Researcher: A threonine on a helix marks this site on a DUF5615 domain-containing protein, where it hydrogen-bonds to a tyrosine of the starting nanobody.

The target is: MELILDECIAESTRLVLKEAGFKIVNVEDILNSGIEDEKIFEYSANQKIPIITHDRGFGILYHFSKIKPPTIIILQVLSPHPEATNKLLIKFLTHFDLDKPQNYDKLIIISKTNIRIRSK

The starting binder is: QVQLQESGGGLVQAGGSLRLSCAASEHTAKAVMMGWFRQAPGKEREFVAAIHWLYGLTYYADSVKGRFTISRDNAKRTQYLQMSSLKPEDTAVYYCAAWNRVTGTFSPENVDYWGQGTQVTVSS

Here is the predicted structure of the unmutated complex.
Amino acid sequence: MELILDECIAESTRLVLKEAGFKIVNVEDILNSGIEDEKIFEYSANQKIPIITHDRGFGILYHFSKIKPPTIIILQVLSPHPEATNKLLIKFLTHFDLDKPQNYDKLIIISKTNIRIRSK
Amino acid sequence: QVQLQESGGGLVQAGGSLRLSCAASEHTAKAVMMGWFRQAPGKEREFVAAIHWLYGLTYYADSVKGRFTISRDNAKRTQYLQMSSLKPEDTAVYYCAAWNRVTGTFSPENVDYWGQGTQVTVSS
């Protein structure tokens, strides 16, 4: 299963996802420097590759874009220590199968205290 | 090539306790999840418990929550299932399992490595 990660995602989060069996797509290799969220969103939607990001702007793209959205996981990190977020993310991904077709187009917001799942 | 070795099974009276152990070889050292399934006579294998090897996050089937505890010892490459308040319905062959990924943990078809199984029999 492939994932697109925002460049601001912590290195520990990248390692945990690789160890969990995900392949990380490096958007810098695909899109040139100065990458816009809309271009990442369009690439993700076209390739059906989920995005994991800290950027809440992807929530706006999810709701208002005219194209069918990809699954987007927004990590709301309120702590300087990514370890707690990493545990929540792995626990979520253990229960939520990103490979199931019904899960290709969800907006998921992971915070310290809850997980919210929305459909368009 | 698959080297998961269970121990600790046996006969116990209802209300009793048992501790299962599963030691992993170097070939399963890359396992992301380890855990247990069980199979009662005439039934399909069902998920019992799992533990995330790095983070120690635990997962339990509803039928065993509060009675069973899974743990790990990374230095010994061993995971343990402490079973308490055992019921006759817990009678089954218990299989050690290991996964190279976190998705699909609860389905037996997604298990990458199986142990040979150890019998647990709970008498009334």

Modeller: All structures and outcomes here are computed, not measured. Numbering is sequential along each chain, without an antibody scheme. Each round mutates the parent sequence, the best binder so far.

Researcher: Binder N100 grazes target E19 and A20, and binder R101 grazes A20. What does N100Q+R101V do?

Modeller: It comes out behind in the prediction. No reliable pose emerges, so contacts cannot explain why.

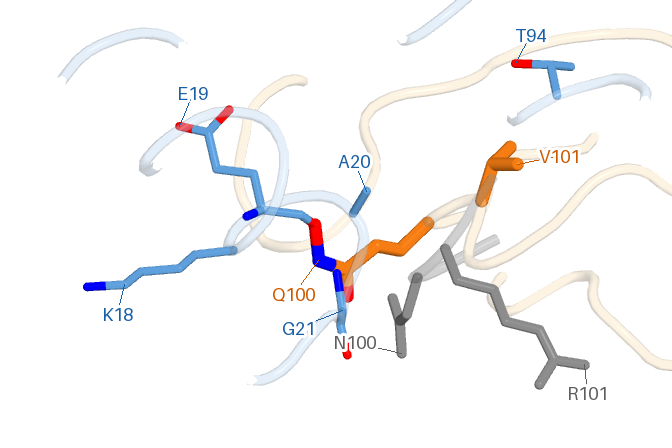
N100Q+R101V near target E19, A20 and G21, with old side chains gray, new ones orange and target residues blue. These views use one predicted model apiece and draw its polar contacts as dashes; the text goes by what most predictions agree on, which may be fewer bonds.

Researcher: And N100R+T105S, where T105 lightly touches target T94?

Modeller: Predicted binding is reduced. Again the binder cannot be placed with confidence, leaving the cause open.

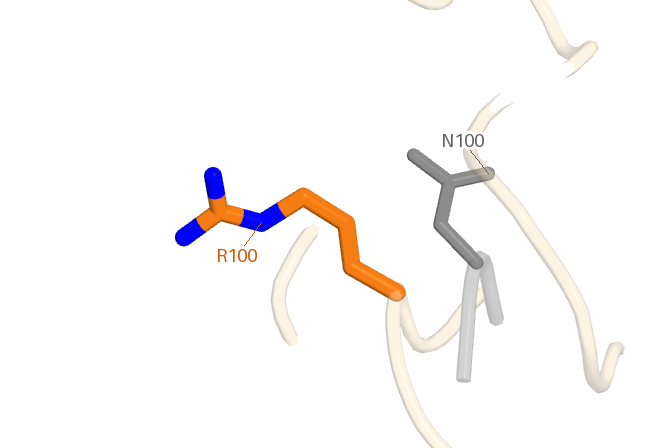
N100R, with no target residue near enough to draw.

Researcher: What about H52L+N100F+N110K? In CDR2, H52 rests against target I90, while N110 in CDR3 has no steady partner.

Modeller: Predicted binding is greatly improved, and all three are carried forward. K110 forms salt bridges with target D97 and D99, whereas L52 and F100 make only glancing contacts. Pairing a positive charge with that acidic loop probably helps, though no mutation is isolated.

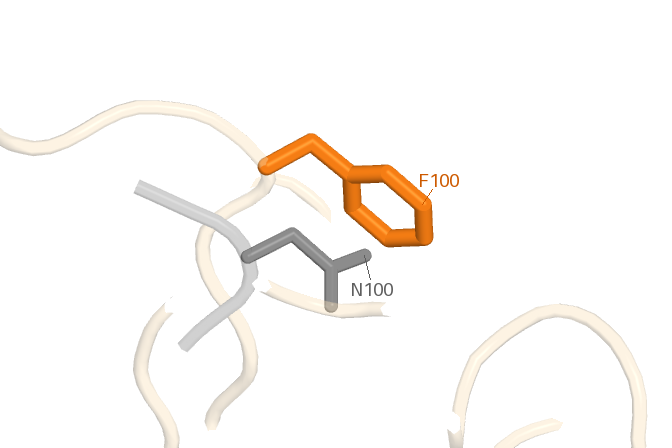
N100F, with no target residue within drawing range.

Researcher: How does L54H+R101N fare? L54 lies against target V16, E19, A20 and I90. R101 covers target M1, G21 and F22 and pairs with D99.

Modeller: The calculation disfavors it. H54 only brushes target E19, and N101 bonds to the target's G21 backbone but loses M1 and D99. Lost nonpolar contact may be the cost.

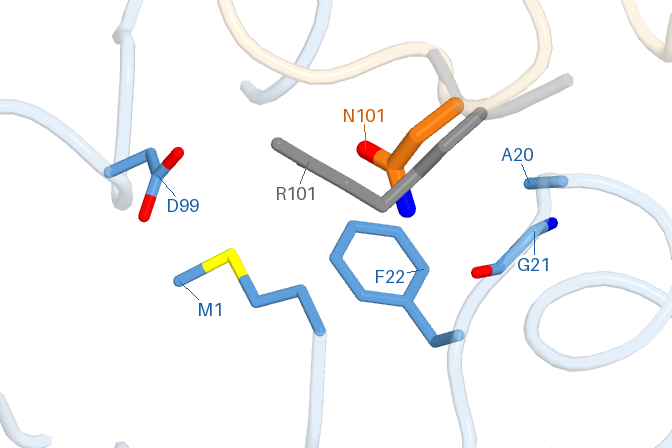
R101N beside target M1, G21, F22 and D99.

Researcher: And Y55R+F100W+F106D? Y55 leans on target K87 and I90, F100 skims target A20 and G21, and F106 skims target T94.

Modeller: It falls far behind in the prediction. R55 gains a salt bridge to target E19, but W100 stays peripheral, D106 finds no steady partner, and binder Y59 loses its hydrogen bond to target T94. Charges may be poor substitutes for these aromatic rings along the helices.

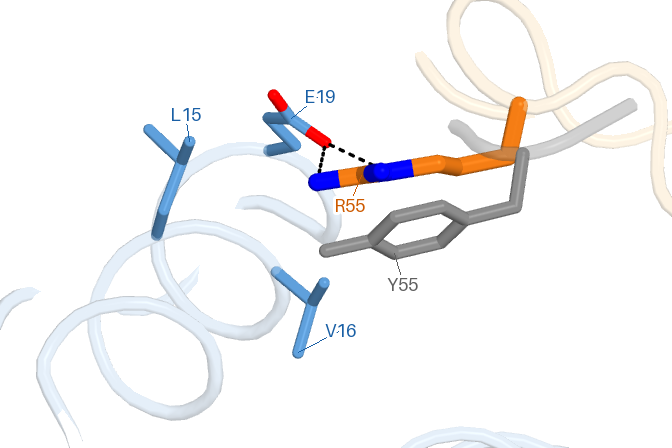
Y55R near target L15, V16 and E19, with the old binder laid onto the new pose.

Researcher: What of L54N+V102I? V102 sits among target A20, L93 and T94, bonding backbone to backbone with A20.

Modeller: It is predicted to impair binding. I102 keeps those contacts and adds target F22, but N54 retains only a light touch on target E19. As with histidine, a polar residue at 54 seems to give up useful packing.

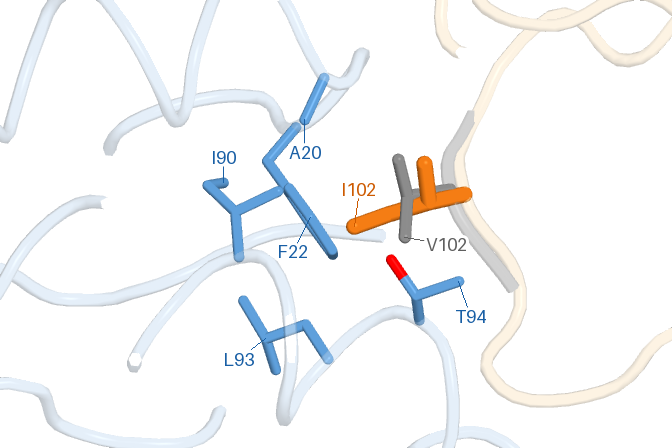
V102I among target A20, F22, L93 and T94.

Researcher: F100L+F106N replaces two rings that only skim the target. What happens?

Modeller: It comes out ahead in the prediction and becomes the parent sequence. L100 remains peripheral, while N106 makes a backbone hydrogen bond with target T94 and also bonds to target H95. Those bonds may suit the helix end, but CDR2 contacts rearrange too, so credit is uncertain.

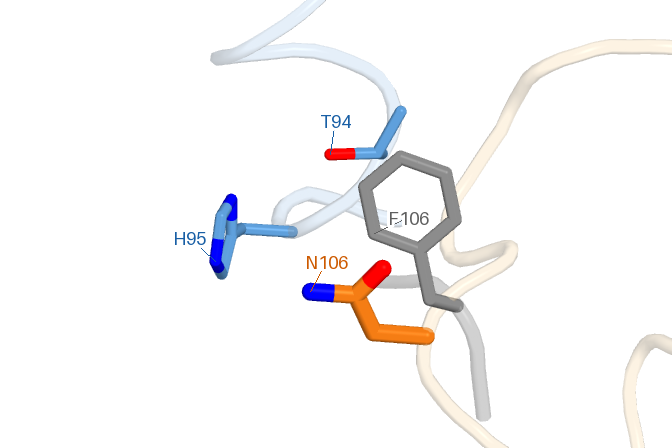
F106N beside target T94 and H95, with the old binder laid onto the new pose.

Researcher: What about K30N+T103S+K110N? K30 has no steady contact, T103 bonds to the target backbone at F96 and L98, and K110 pairs with target D97 and D99.

Modeller: Predicted binding is sharply reduced. N30 stays free, and S103 keeps the backbone bonds and adds one to target D97. N110 trades both salt bridges for a hydrogen bond to that aspartate. Lost charge is a likely cause, though threonine's methyl group could matter too.

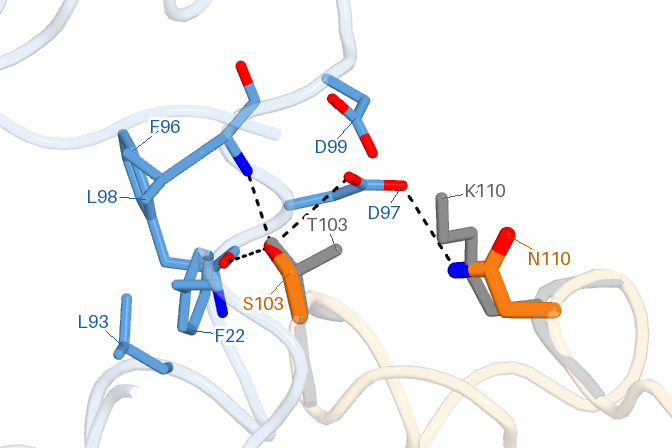
T103S+K110N near target F96, D97, L98 and D99.

Researcher: And V102R+T103I, at the valine against target A20 and L93 and the threonine bonded to the target's loop?

Modeller: The calculation strongly disfavors it. The pose shifts, with I103 taking the valine's place and R102 reaching target D97 and D99. Arginine probably fits the small nonpolar spot poorly, and the new salt bridges do not appear to repay the displacement.

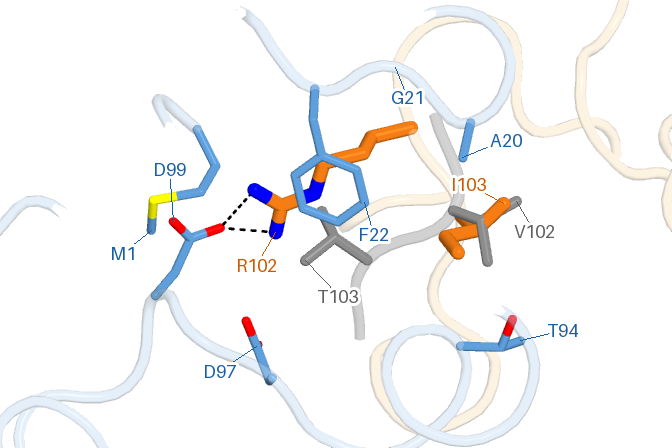
V102R+T103I near target A20, F22, D97 and D99, with the old binder laid onto the new pose.

Researcher: How about L52K+Y59N+V102I? L52 touches target A20, as V102 does. Y59 spans target K87, I90 and K91, bonding to the K87 backbone.

Modeller: It is predicted to be very harmful. K52 moves to target T94 and N59 to target H95, while I102 keeps the valine's contacts. Losing the ring along the helix, or putting charge near a nonpolar patch, could explain it.

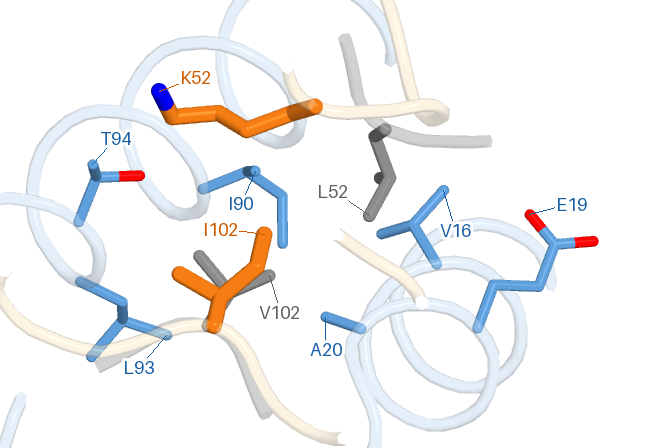
V102I and L52K near target A20, I90, L93 and T94.

Researcher: What does N106F+K110R do? N106 bonds to target T94 and H95, and K110 to the target's two aspartates.

Modeller: Predicted binding is essentially unchanged, so the parent sequence stays. R110 keeps both salt bridges, while F106 loses the hydrogen bonds. Either positive residue seems to serve at 110, and the N106 bonds may be dispensable, unless the two effects cancel.

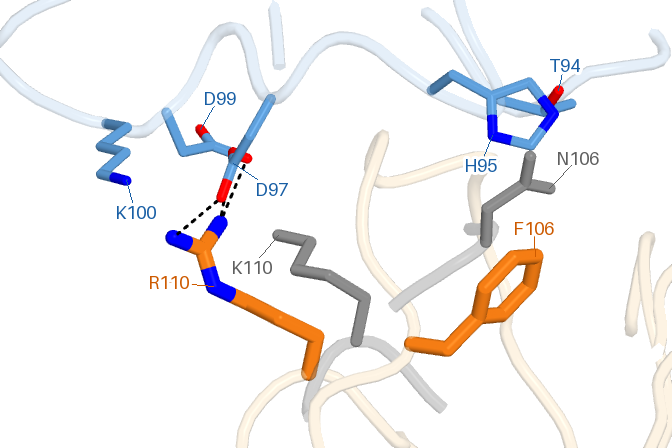
N106F+K110R near target T94, H95, D97 and D99.

Researcher: And T103A+T105S+N106S? T103 holds the target's loop backbone, while T105 and N106 both bond to the backbone of target T94.

Modeller: This comes out far behind in the prediction. Both serines keep those backbone bonds, but A103 merely brushes target L93 and D97. Losing the hydroxyl at 103 may contribute, as may trimming the threonines' branched shape.

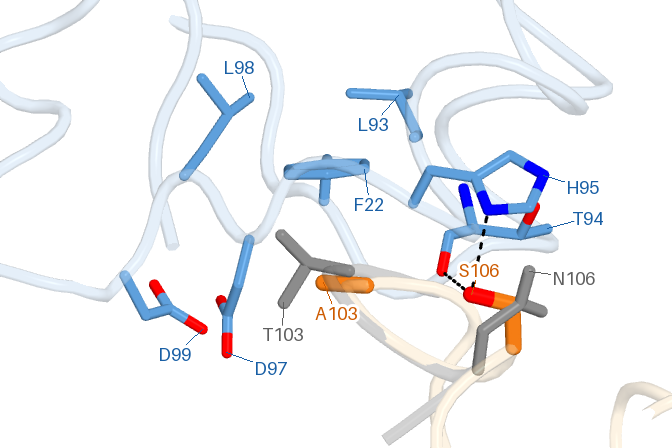
N106S and T103A near target T94, H95, D97 and L98.

Researcher: What about V32R+T105H? V32 in CDR1 rests on target E19 and A20, and T105 has its bond to target T94.

Modeller: Predicted binding is reduced. R32 bonds to the target's E19 backbone, and H105 keeps target T94 while reaching H95. CDR2 contacts reshuffle, but the contacts offer no clear explanation.

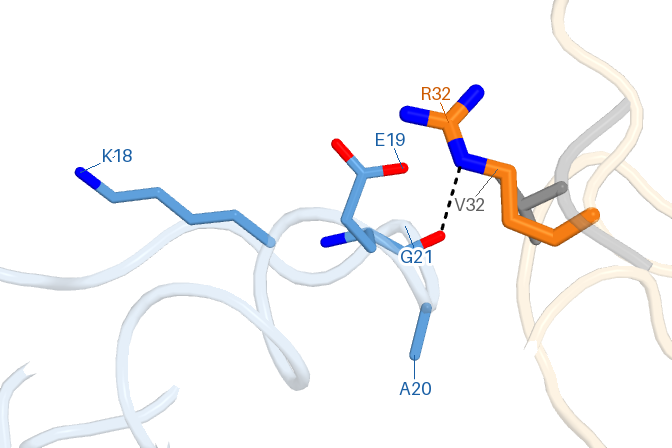
V32R beside target K18, E19, A20 and G21.

Researcher: How does T103S+T105S fare, given that both threonines bond to the target backbone?

Modeller: It is predicted to impair binding severely. S105 keeps its bond, and S103 holds target L98 but exchanges F96 for D97. Binder V32, Y59 and R101 each lose a contact. Since only two methyl groups are removed, branching may help shape CDR3, though the positions are not separated.

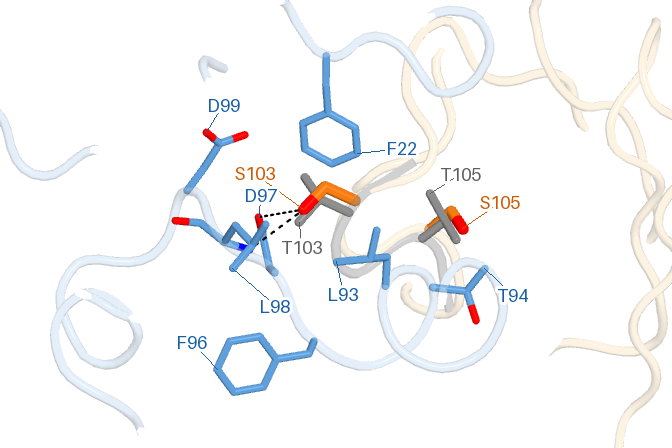
T103S+T105S near target T94, F96, D97 and L98.

Researcher: And L57R+Y59S+N106S? L57 touches target K87, Y59 lies along the same helix, and N106 meets its end.

Modeller: The calculation heavily disfavors it, and no dependable pose results. Arginine near the target's lysines and the missing ring at 59 are plausible causes, but remain guesses.

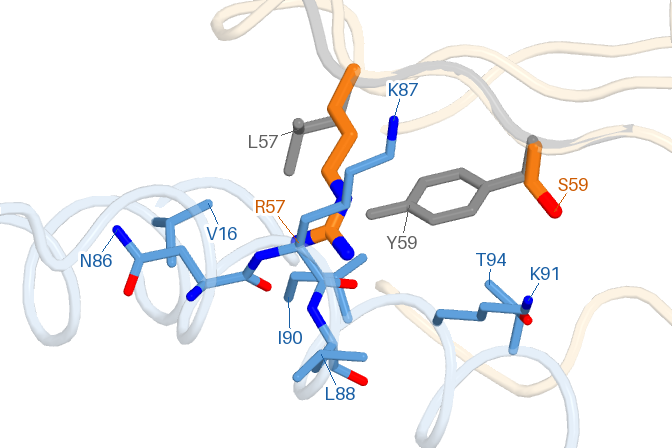
L57R and Y59S near target K87, I90 and K91, with the variant laid onto the earlier design's pose.

Researcher: What of V32P+Y55D? V32 contacts target E19 and A20, while Y55 now lies against target V16 and bonds to N86.

Modeller: It is predicted to be harmful. P32 keeps only target A20, and D55 loses the hydrogen bond and scarcely reaches target V16. A short acid probably cannot cover that surface as tyrosine does.

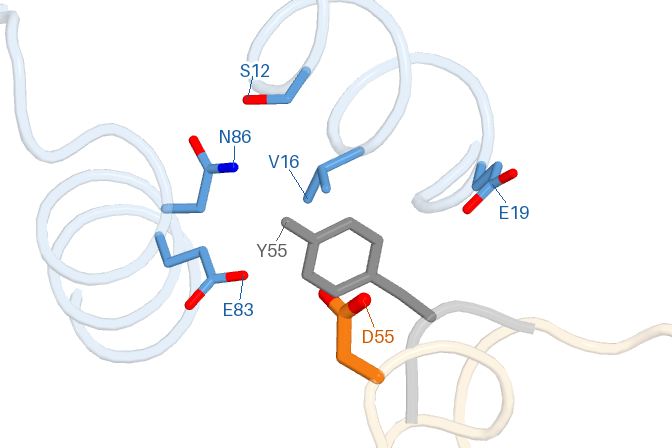
Y55D near target V16, E19, E83 and N86.

Researcher: And Y59F+R101I? Y59 has its bond to the target's K87 backbone, and R101 its salt bridge to target D99.

Modeller: Predicted binding is improved, and both mutations are kept. F59 lies against target I90, K91 and T94, and I101 retains target M1, G21 and F22. Both polar links disappear, suggesting that nonpolar contact matters more here, though neither mutation is tested alone.

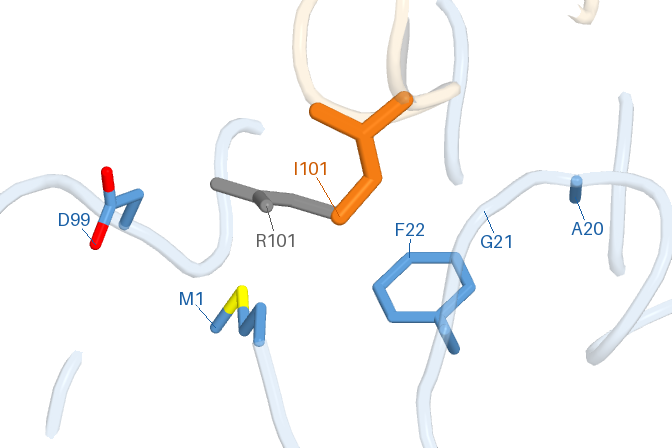
R101I beside target M1, G21, F22 and D99.

Researcher: Which design is best overall?

Modeller: That one, carrying H52L+Y59F+N100L+R101I+F106N+N110K. It comes out far ahead of the start in the prediction, with a confidently modelled interface.

Its sequence is: QVQLQESGGGLVQAGGSLRLSCAASEHTAKAVMMGWFRQAPGKEREFVAAILWLYGLTFYADSVKGRFTISRDNAKRTQYLQMSSLKPEDTAVYYCAAWLIVTGTNSPEKVDYWGQGTQVTVSS

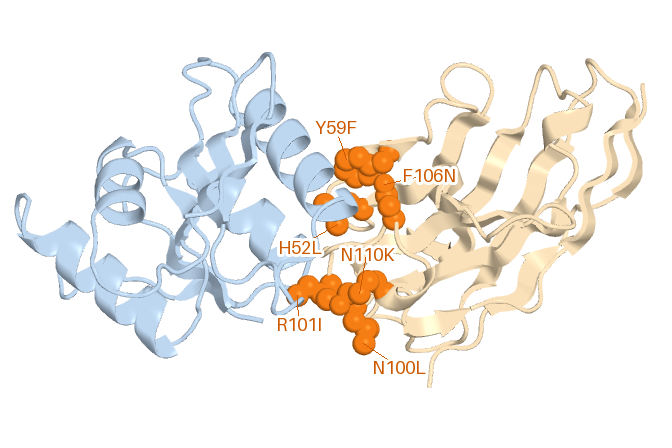
The whole final complex, with the target pale blue, the binder pale orange and side chains that differ from the start as orange spheres.

Researcher: What does this target want from a binder?

Modeller: The predictions favor a CDR3 that combines nonpolar contact, backbone bonds and one well-placed charge. That means isoleucine at 101 against target M1 and F22, a compact hydrophobic residue at 102 against target A20 and L93, and lysine or arginine at 110 facing target D97 and D99. Binder T103, G104, T105 and N106 hydrogen-bond to the target backbone where the helix runs into a loop.

In CDR2, they favor leucine at 54, tyrosine at 55 by target V16 and N86, and leucine at 57 with an aromatic ring at 59 over target I90. They disfavor designs that put polar or charged replacements there, arginine at 102, or smaller residues in place of the two threonines. Extra hydrogen bonds or salt bridges do not ensure a predicted gain, and because the mutations come in groups, each preference remains an inference.